# An antibody Fv against the helical face of a PTS IIA subunit

A lone tyrosine sits among the glutamates, basic residues and small nonpolar side chains of this helical site. The target is the PTS system lactose/cellobiose-specific transporter subunit IIA from Enterobacteriaceae, and the binder is an antibody Fv. Every structure here was predicted, and every statement about binding comes from computed assessments of those interfaces, not from measurement.

Target sequence: MEDLETTIMELLVNAGAARSAALTALQMARKGDFDEAEKAMEESREYVKHAHTIQTQLIGLDEGTGSFLLT

Starting Fv: VH: QVQLQQSGAEVMKPGASVKISCKGTGYTSTDDDIEWVKQRPGHGLERIGEIDLGDGHTNYNEKFRGKATFTADKSSKTAYMQLSSLTSEDSAVYYCAREDESNFALAYWGQGTSVTVSS VL: DVLMTQTPLSLPVSLGDQASISCRSSQSLEDFYPYHSIEWYLQKPGQSPKLLIYKISNRASGVPDRFSGSGSGTDFTLKISRVEAEDLGVYYCFQHDPARGTFGGGTKLEIK

Predicted complex (target, then binder):
Amino acid sequence: MEDLETTIMELLVNAGAARSAALTALQMARKGDFDEAEKAMEESREYVKHAHTIQTQLIGLDEGTGSFLLT
Amino acid sequence: QVQLQQSGAEVMKPGASVKISCKGTGYTSTDDDIEWVKQRPGHGLERIGEIDLGDGHTNYNEKFRGKATFTADKSSKTAYMQLSSLTSEDSAVYYCAREDESNFALAYWGQGTSVTVSS
Amino acid sequence: DVLMTQTPLSLPVSLGDQASISCRSSQSLEDFYPYHSIEWYLQKPGQSPKLLIYKISNRASGVPDRFSGSGSGTDFTLKISRVEAEDLGVYYCFQHDPARGTFGGGTKLEIK
């Protein structure tokens, strides 16, 4: 089992990446570069999904089978 | 353990359409992206795009927009890729692949589906 | 989109030799993302690709320690310290942008 600290760090990294990509998308949209804005939003979506996968692993480590979705 | 099983080889005529399946088995989280990859003889690997089996969201490489269409059946954990208006350039082996849940690299690959378009 | 240029196209070796395969990206992979996402795959004849290296330098489960990955910025390298017969095939680097991943053109590792 990966230790809890490493798993929490991976969650934070992916959540931060999602936020950074979303901010980039806003910046591109303000400049009128909607193709790049859409690409940045797709990246943000994928980082959110990675964070959700890690969160599910953390819920599993809590012995439970409860599913919390971080969305 | 995750396994991906693809449908069998197809021999098709130009102008037709073909639909390839990729069925997943094994215990996984809800992160169910299926990537599709093309390999023509002598041309290496080329990413086509992906579909999320959970909600059906798709992302296409622009080169394949209009050529490839992804669908999914969540209950059977099966992804589909349809290729339309087939030409000889579509003759290739097509793979589906899936991310590892801990490192997110493409750790799981189907066996490949050969599509041959002949006149 | 990020172009991945892989060299050499063909790498003839003798068993036991060291092999080195280069992959160069058209953009720095550090500028836009919180961490690097370079992966290396081996495809043996008649088989599906197999993951060897993820995040530039981490070996996937079951991959021998004679495989090592390195690099930063635009330049990435896969090294095999002592080539064995089971290592022969085509190697691909992959820039794994979550939404826009791109493969290199491949390097065929073959016997002299």

H: and L: mark heavy- and light-chain residues, and target residues have no prefix. Numbering is sequential along each chain. At the start, the heavy chain covered the stretch from E42 to Q57, while the light chain met E10, V13, A17 and the stretch from E36 to Y47. Each variant was built on the running best and compared with it.

## The loops along the helical face

Variant 1 combined H:E101D with L:Y35P, and predicted affinity was higher. In CDR-H3, the shorter aspartate kept the backbone hydrogen bond to Q57 and also packed against T53. In CDR-L1, proline gave up the tyrosine's contact with V13, but L:Y33 gained A17 and L:P34 gained Y47, perhaps because the loop was reshaped. L:D97 stopped packing against E43. Neither mutation could be credited alone, and both entered the running best.

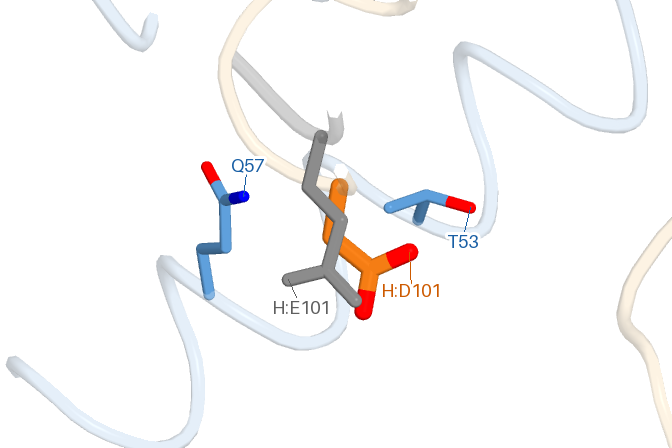
H:E101D beside T53 and Q57, with the old side chain in gray, the new one in orange and target residues in blue. Here and below, any dashes link polar atoms that lie close in one sampled model; the text goes by what most predictions agree on, which may be fewer bonds.

H:D31N, in variant 2, left predicted affinity about the same. This CDR-H1 aspartate had only grazed K49 and H52, and the asparagine grazed K49 and T53. Its charge seemed to matter little at such a loose contact, and the mutation was not kept.

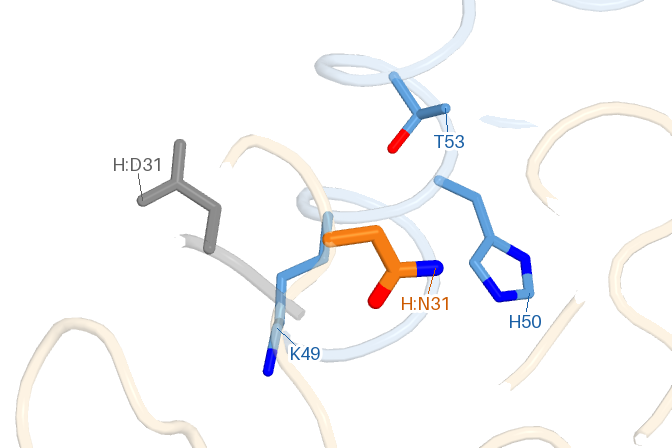
H:D31N near K49, H50 and T53, with the old binder laid onto the new pose.

Variant 3 paired H:E99S with L:R100E and had lower predicted affinity. H:E99 in CDR-H3 had hydrogen-bonded to H50, and L:R100 in CDR-L3 had rested against the like-charged K39. The variant could not be placed reliably, so its new contacts were unknown. Serine may have been too short to reach H50, and a glutamate that might suit K39 would also face an acidic neighborhood.

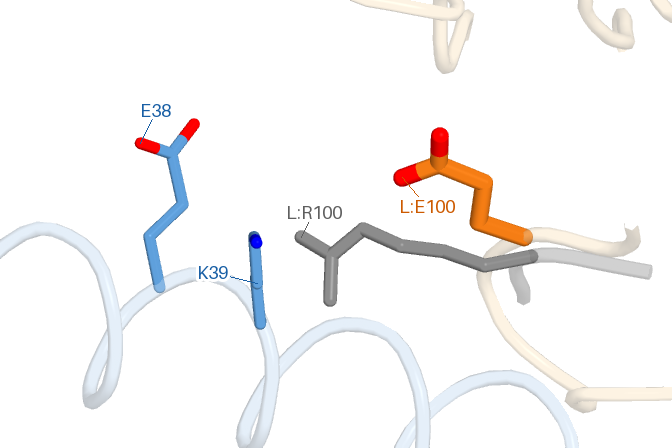
L:R100E near E38 and K39.

## CDR-H3 and the surface around Q57

With H:T30I and H:S102N, variant 4 showed essentially unchanged predicted affinity. Neither residue at H:30 in CDR-H1 held a steady contact. H:S102 had brushed E10 and Q57, and the longer asparagine hydrogen-bonded to Q57. An exposed hydrogen bond competes with water, which may be why it added so little.

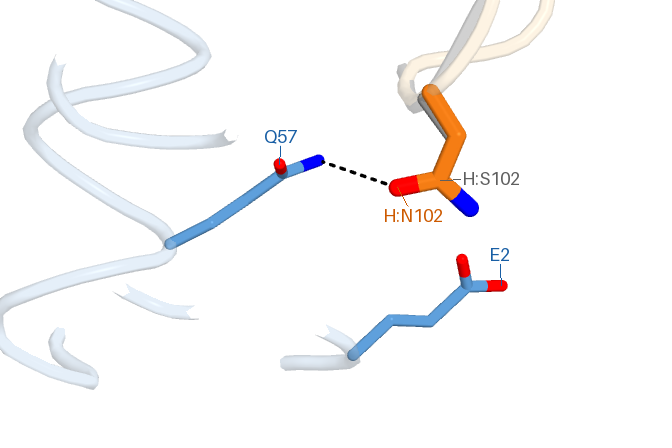
H:S102N near E2 and Q57.

Variant 5 carried H:S102F and L:D97N, and predicted affinity again held level. The phenylalanine lay against Q57. In CDR-L3, asparagine replaced a like-charge approach to E43 with a hydrogen bond, and L:R100 gained a salt bridge to E36. These plausible contacts brought no net benefit, so neither mutation was carried forward.

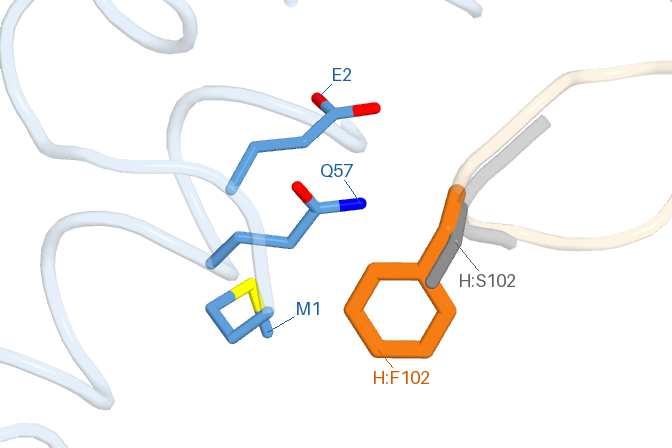
H:S102F near M1, E2 and Q57.

H:E99R and H:S102G together lowered predicted affinity in variant 6. The hydrogen bond from H:E99 to H50 disappeared, and neither new residue held a steady contact. L:Y33 also lost A17, and L:P34 lost V13. Both variants that replaced H:E99 had lower predicted affinity, suggesting that its bond mattered, although each carried a second mutation.

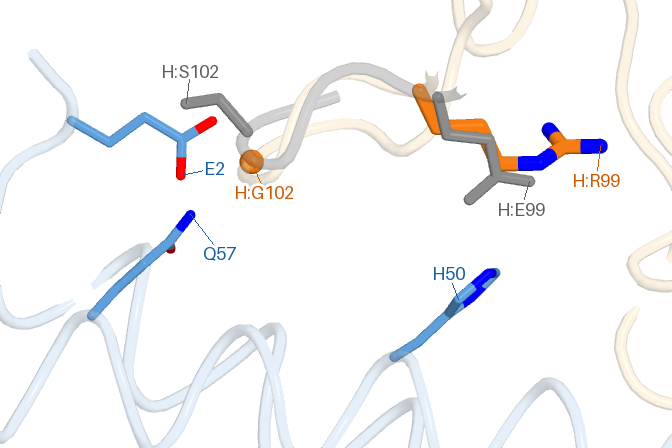
H:S102G and H:E99R with E2, H50 and Q57.

## Ring side chains in the interface

Variant 7 introduced L:P34L with no appreciable change in predicted affinity. Leucine covered V13, A17 and Y47 just as proline had. This nonpolar patch apparently accepted either hydrophobic side chain, and proline stayed in the running best.

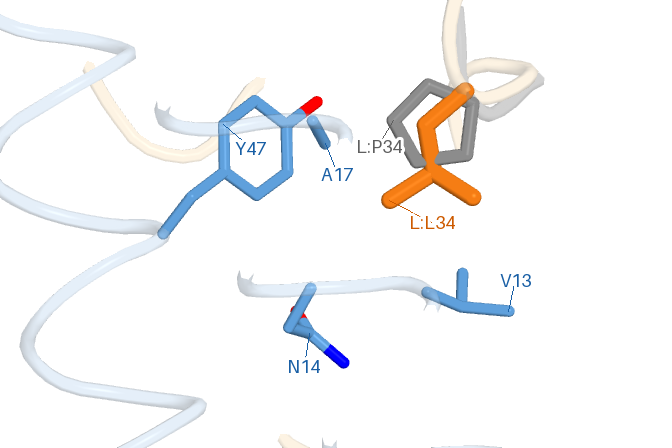
L:P34L among V13, N14, A17 and Y47.

For variant 8, H:F104Y plus L:H36W, predicted affinity was lower. H:F104 in CDR-H3 had nestled against H50, T53 and I54, while L:H36 in CDR-L1 made only glancing contact with Y47. No dependable pose emerged. An added hydroxyl could be costly to bury, or tryptophan could have crowded the interface, but the two effects were not separated.

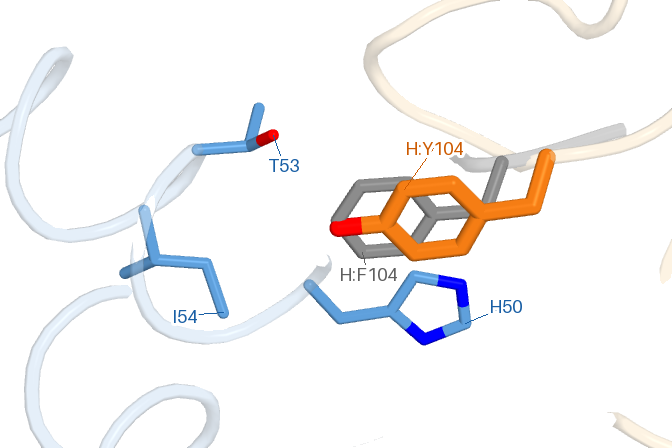
H:F104Y beside H50, T53 and I54.

Variant 9 brought in H:H57E and L:Y33E, and predicted affinity fell. H:H57 in CDR-H2 had hydrogen-bonded to E42 and packed against E42 and R45, whereas the glutamate merely skimmed R45. L:Y33 had covered A17 and S20, but its replacement hardly reached S20. L:P34 lost V13, and L:R100 gained a salt bridge to E42. Trading flat rings for acids probably cost packing on an already acidic surface.

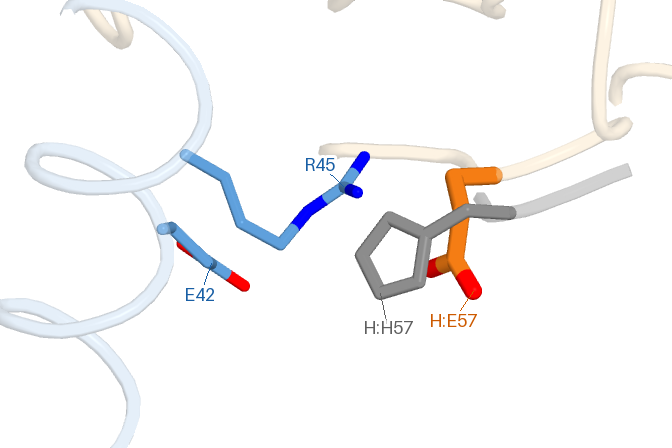
H:H57E beside E42 and R45.

## Heavy-chain acids facing R45 and K49

H:D33Y with H:S102W gave variant 10 a far lower predicted affinity. H:D33 in CDR-H1 had formed a salt bridge with K49 despite lying near E46, and H:S102 had been only marginally involved. The new pose was too uncertain to read. Tyrosine could not supply that salt bridge, and H:102 had tolerated phenylalanine, so suspicion fell on H:D33Y, though the larger tryptophan was not ruled out.

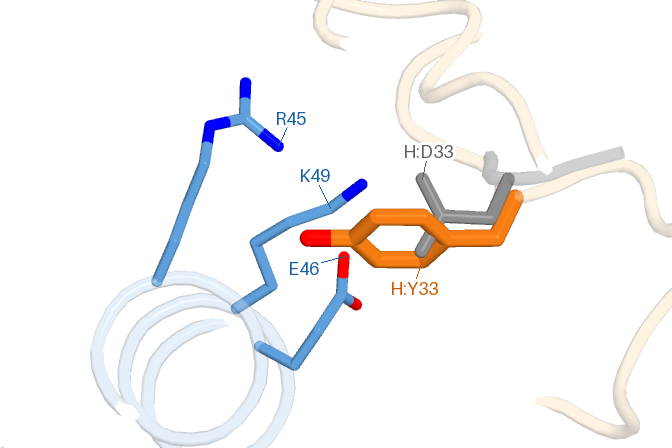
H:D33Y near R45, E46 and K49, with the variant laid onto the earlier design's pose.

Variant 11, combining H:D55L and H:S102N, came out lower in predicted affinity. H:D55 in CDR-H2 had made a salt bridge with R45, which leucine could not replace. This variant also lacked a trustworthy pose. Since H:S102N had been tolerated in variant 4, losing the acid was the likelier cause.

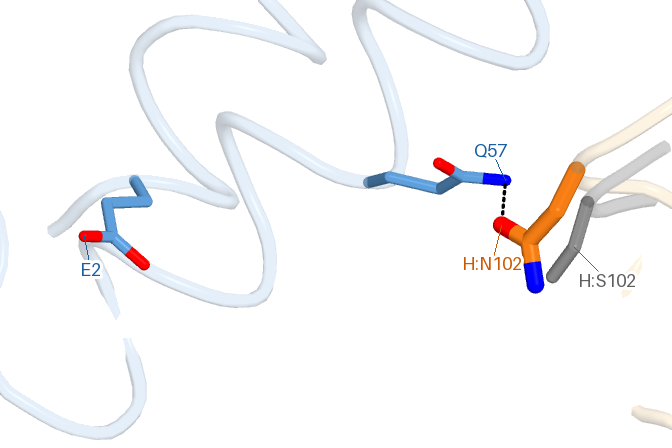
H:S102N with E2 and Q57.

Variant 12 joined H:D52E to L:P98I, leaving predicted affinity much as it was. H:D52 in CDR-H2 had bridged to both R45 and K49, while glutamate kept only R45. In CDR-L3, isoleucine retained proline's packing on E46 and Y47 and extended it to E43 and H50. The loss and gain may have cancelled, and neither mutation was adopted.

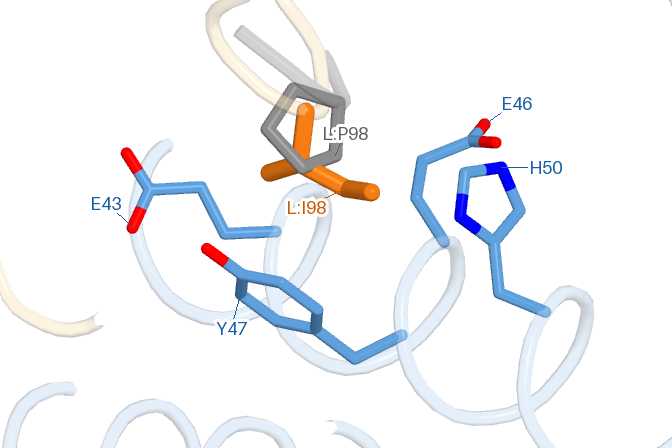
L:P98I among E43, E46, Y47 and H50.

## E43 and the rim of the interface

L:D97R alone made up variant 13, and predicted affinity was far higher. The aspartate had put a negative charge near E43, whereas arginine packed against E43 and formed a salt bridge with it. L:R100 gained a salt bridge to E36 and L:Y33 reached G16, although H:E62 came near the like-charged D35. Turning repulsion into attraction was the likely explanation, and this variant became the running best.

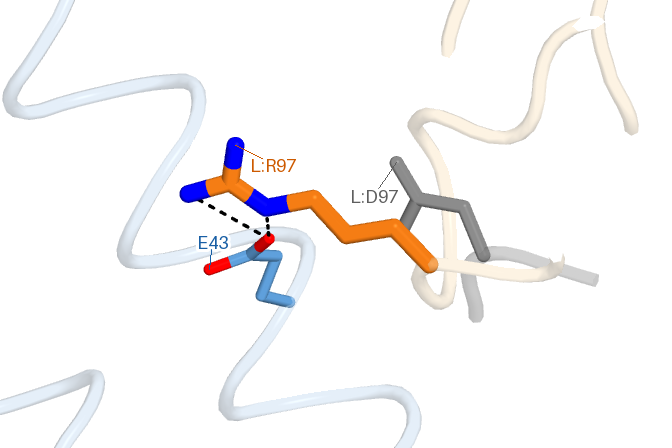
L:D97R beside E43.

Variant 14, H:A107G, made no clear difference to predicted affinity. Neither alanine nor glycine at this CDR-H3 position steadily touched the target, so the missing methyl group probably had no interface role.

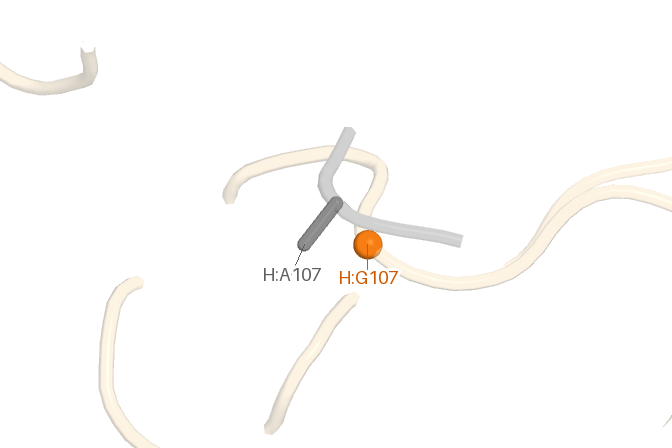
H:A107G, with no target residue close enough to be drawn.

In variant 15, H:D31N came with L:S37Q, and predicted affinity rose. The slight contacts of H:31 moved from K49 and H52 to H50 and T53. In CDR-L1, glutamine just reached Y47, where serine had made no steady contact. The like-charge approaches of H:E62 to D35 and L:R100 to K39 disappeared, as did L:P34's packing on A17. These small shifts did not clearly explain the gain. H:D31N alone had been neutral in an earlier background, which hinted at L:S37Q without isolating it. Both entered the running best.

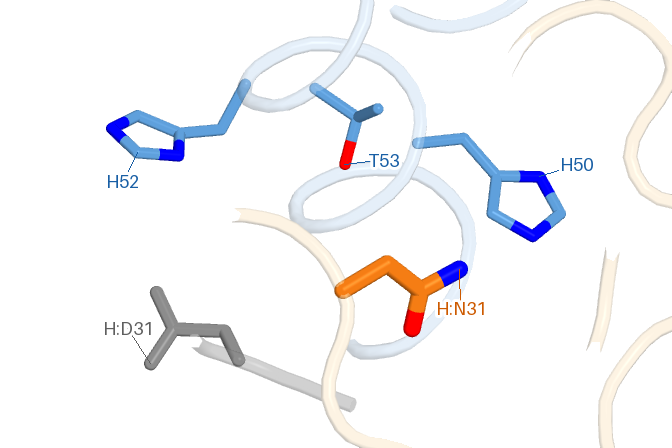
H:D31N near H50, H52 and T53.

Variant 16 carried H:T30I alone, and predicted affinity stayed about level. The threonine now rested against T56, while isoleucine lay against H52 and T53 instead. Exchanging one peripheral contact for another seemed to offer nothing.

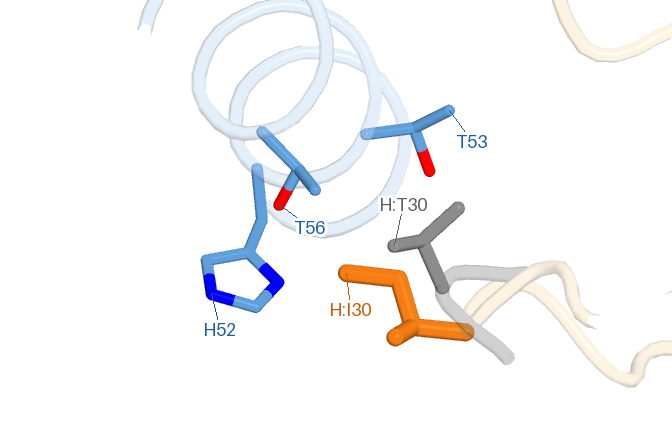
H:T30I near H52, T53 and T56.

Combining H:T30I with H:A107G in variant 17 also left predicted affinity effectively unchanged. This time isoleucine packed against T56, as threonine had, and H:107 remained out of contact. The shifting partners of H:I30 suggested that it had no particular niche, and neither mutation was kept.

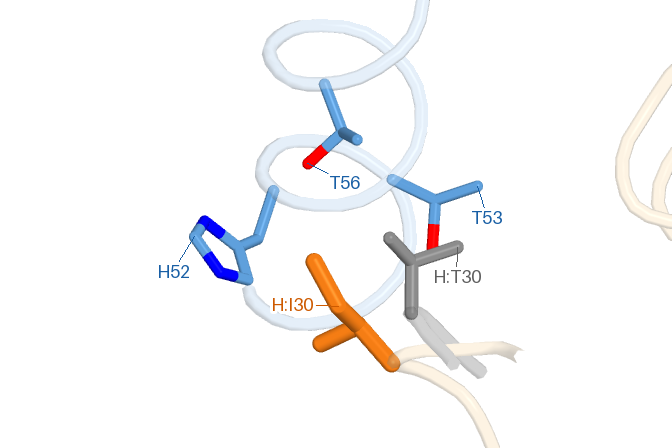
H:T30I with H52, T53 and T56.

Variant 18 made the mutation L:R97N, and predicted affinity was far lower. Arginine's packing and salt bridge with E43 gave way to a hydrogen bond. L:R100 again approached K39, L:Y33 exchanged G16 for S20, and L:P34 regained A17. Together with variant 5, this suggested that removing the acid at L:97 was not enough, and that the benefit needed arginine's positive charge, its reach or both.

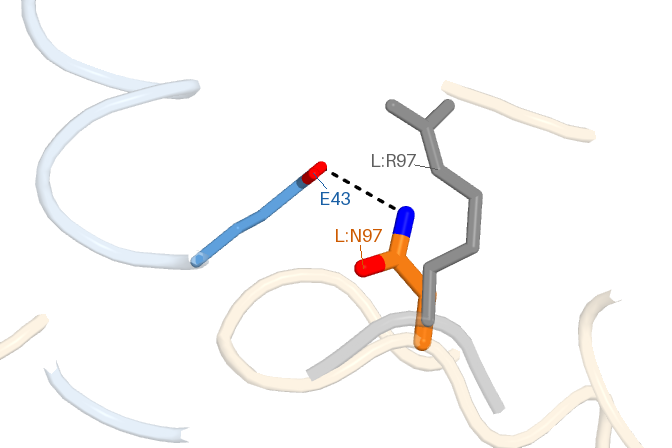
L:R97N beside E43.

## The complete interface

The overall best was variant 15, carrying H:D31N, H:E101D, L:Y35P, L:S37Q and L:D97R. Its predicted affinity was far higher than that of the starting Fv, and its modelled interface was moderately confident.

Final Fv: VH: QVQLQQSGAEVMKPGASVKISCKGTGYTSTNDDIEWVKQRPGHGLERIGEIDLGDGHTNYNEKFRGKATFTADKSSKTAYMQLSSLTSEDSAVYYCAREDDSNFALAYWGQGTSVTVSS VL: DVLMTQTPLSLPVSLGDQASISCRSSQSLEDFYPPHQIEWYLQKPGQSPKLLIYKISNRASGVPDRFSGSGSGTDFTLKISRVEAEDLGVYYCFQHRPARGTFGGGTKLEIK

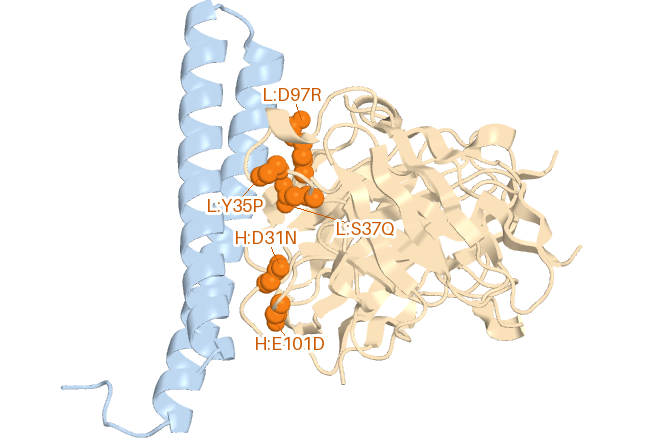
The whole final complex, with the target in pale blue, the binder in pale orange and side chains that differ from the start as orange spheres.

## What the target wants from a binder

The predictions favored charges matched to each part of the site. The clearest preference was for arginine at L:97, opposite E43, over aspartate or asparagine. Beside it, L:R100 paired with E36 and E43, and farther away L:K55 paired with E10. K49 suited the acids H:D33 and H:D52, and H50 suited H:E99. H:D55 may also be worth keeping, although its bridge to R45 was absent from the final model.

Between these charges, the predictions favored rings and nonpolar side chains: H:F104 against H50, T53 and I54, H:H57 against E42 and R45, and L:Y33 over G16 and A17. Proline or leucine served at L:34, on V13 and Y47, and proline or possibly isoleucine at L:98. H:D101 with L:P35, and H:N31 with L:Q37, were favored as pairs.

The models argued against acids at L:97, L:100, H:57 and L:33, against replacing H:D33 or H:E99, and against enlarging H:F104 and L:H36 together. Apart from L:97, that evidence came from double mutations. Changes at H:30, H:102 and H:107 brought no predicted gain, even when they added a contact.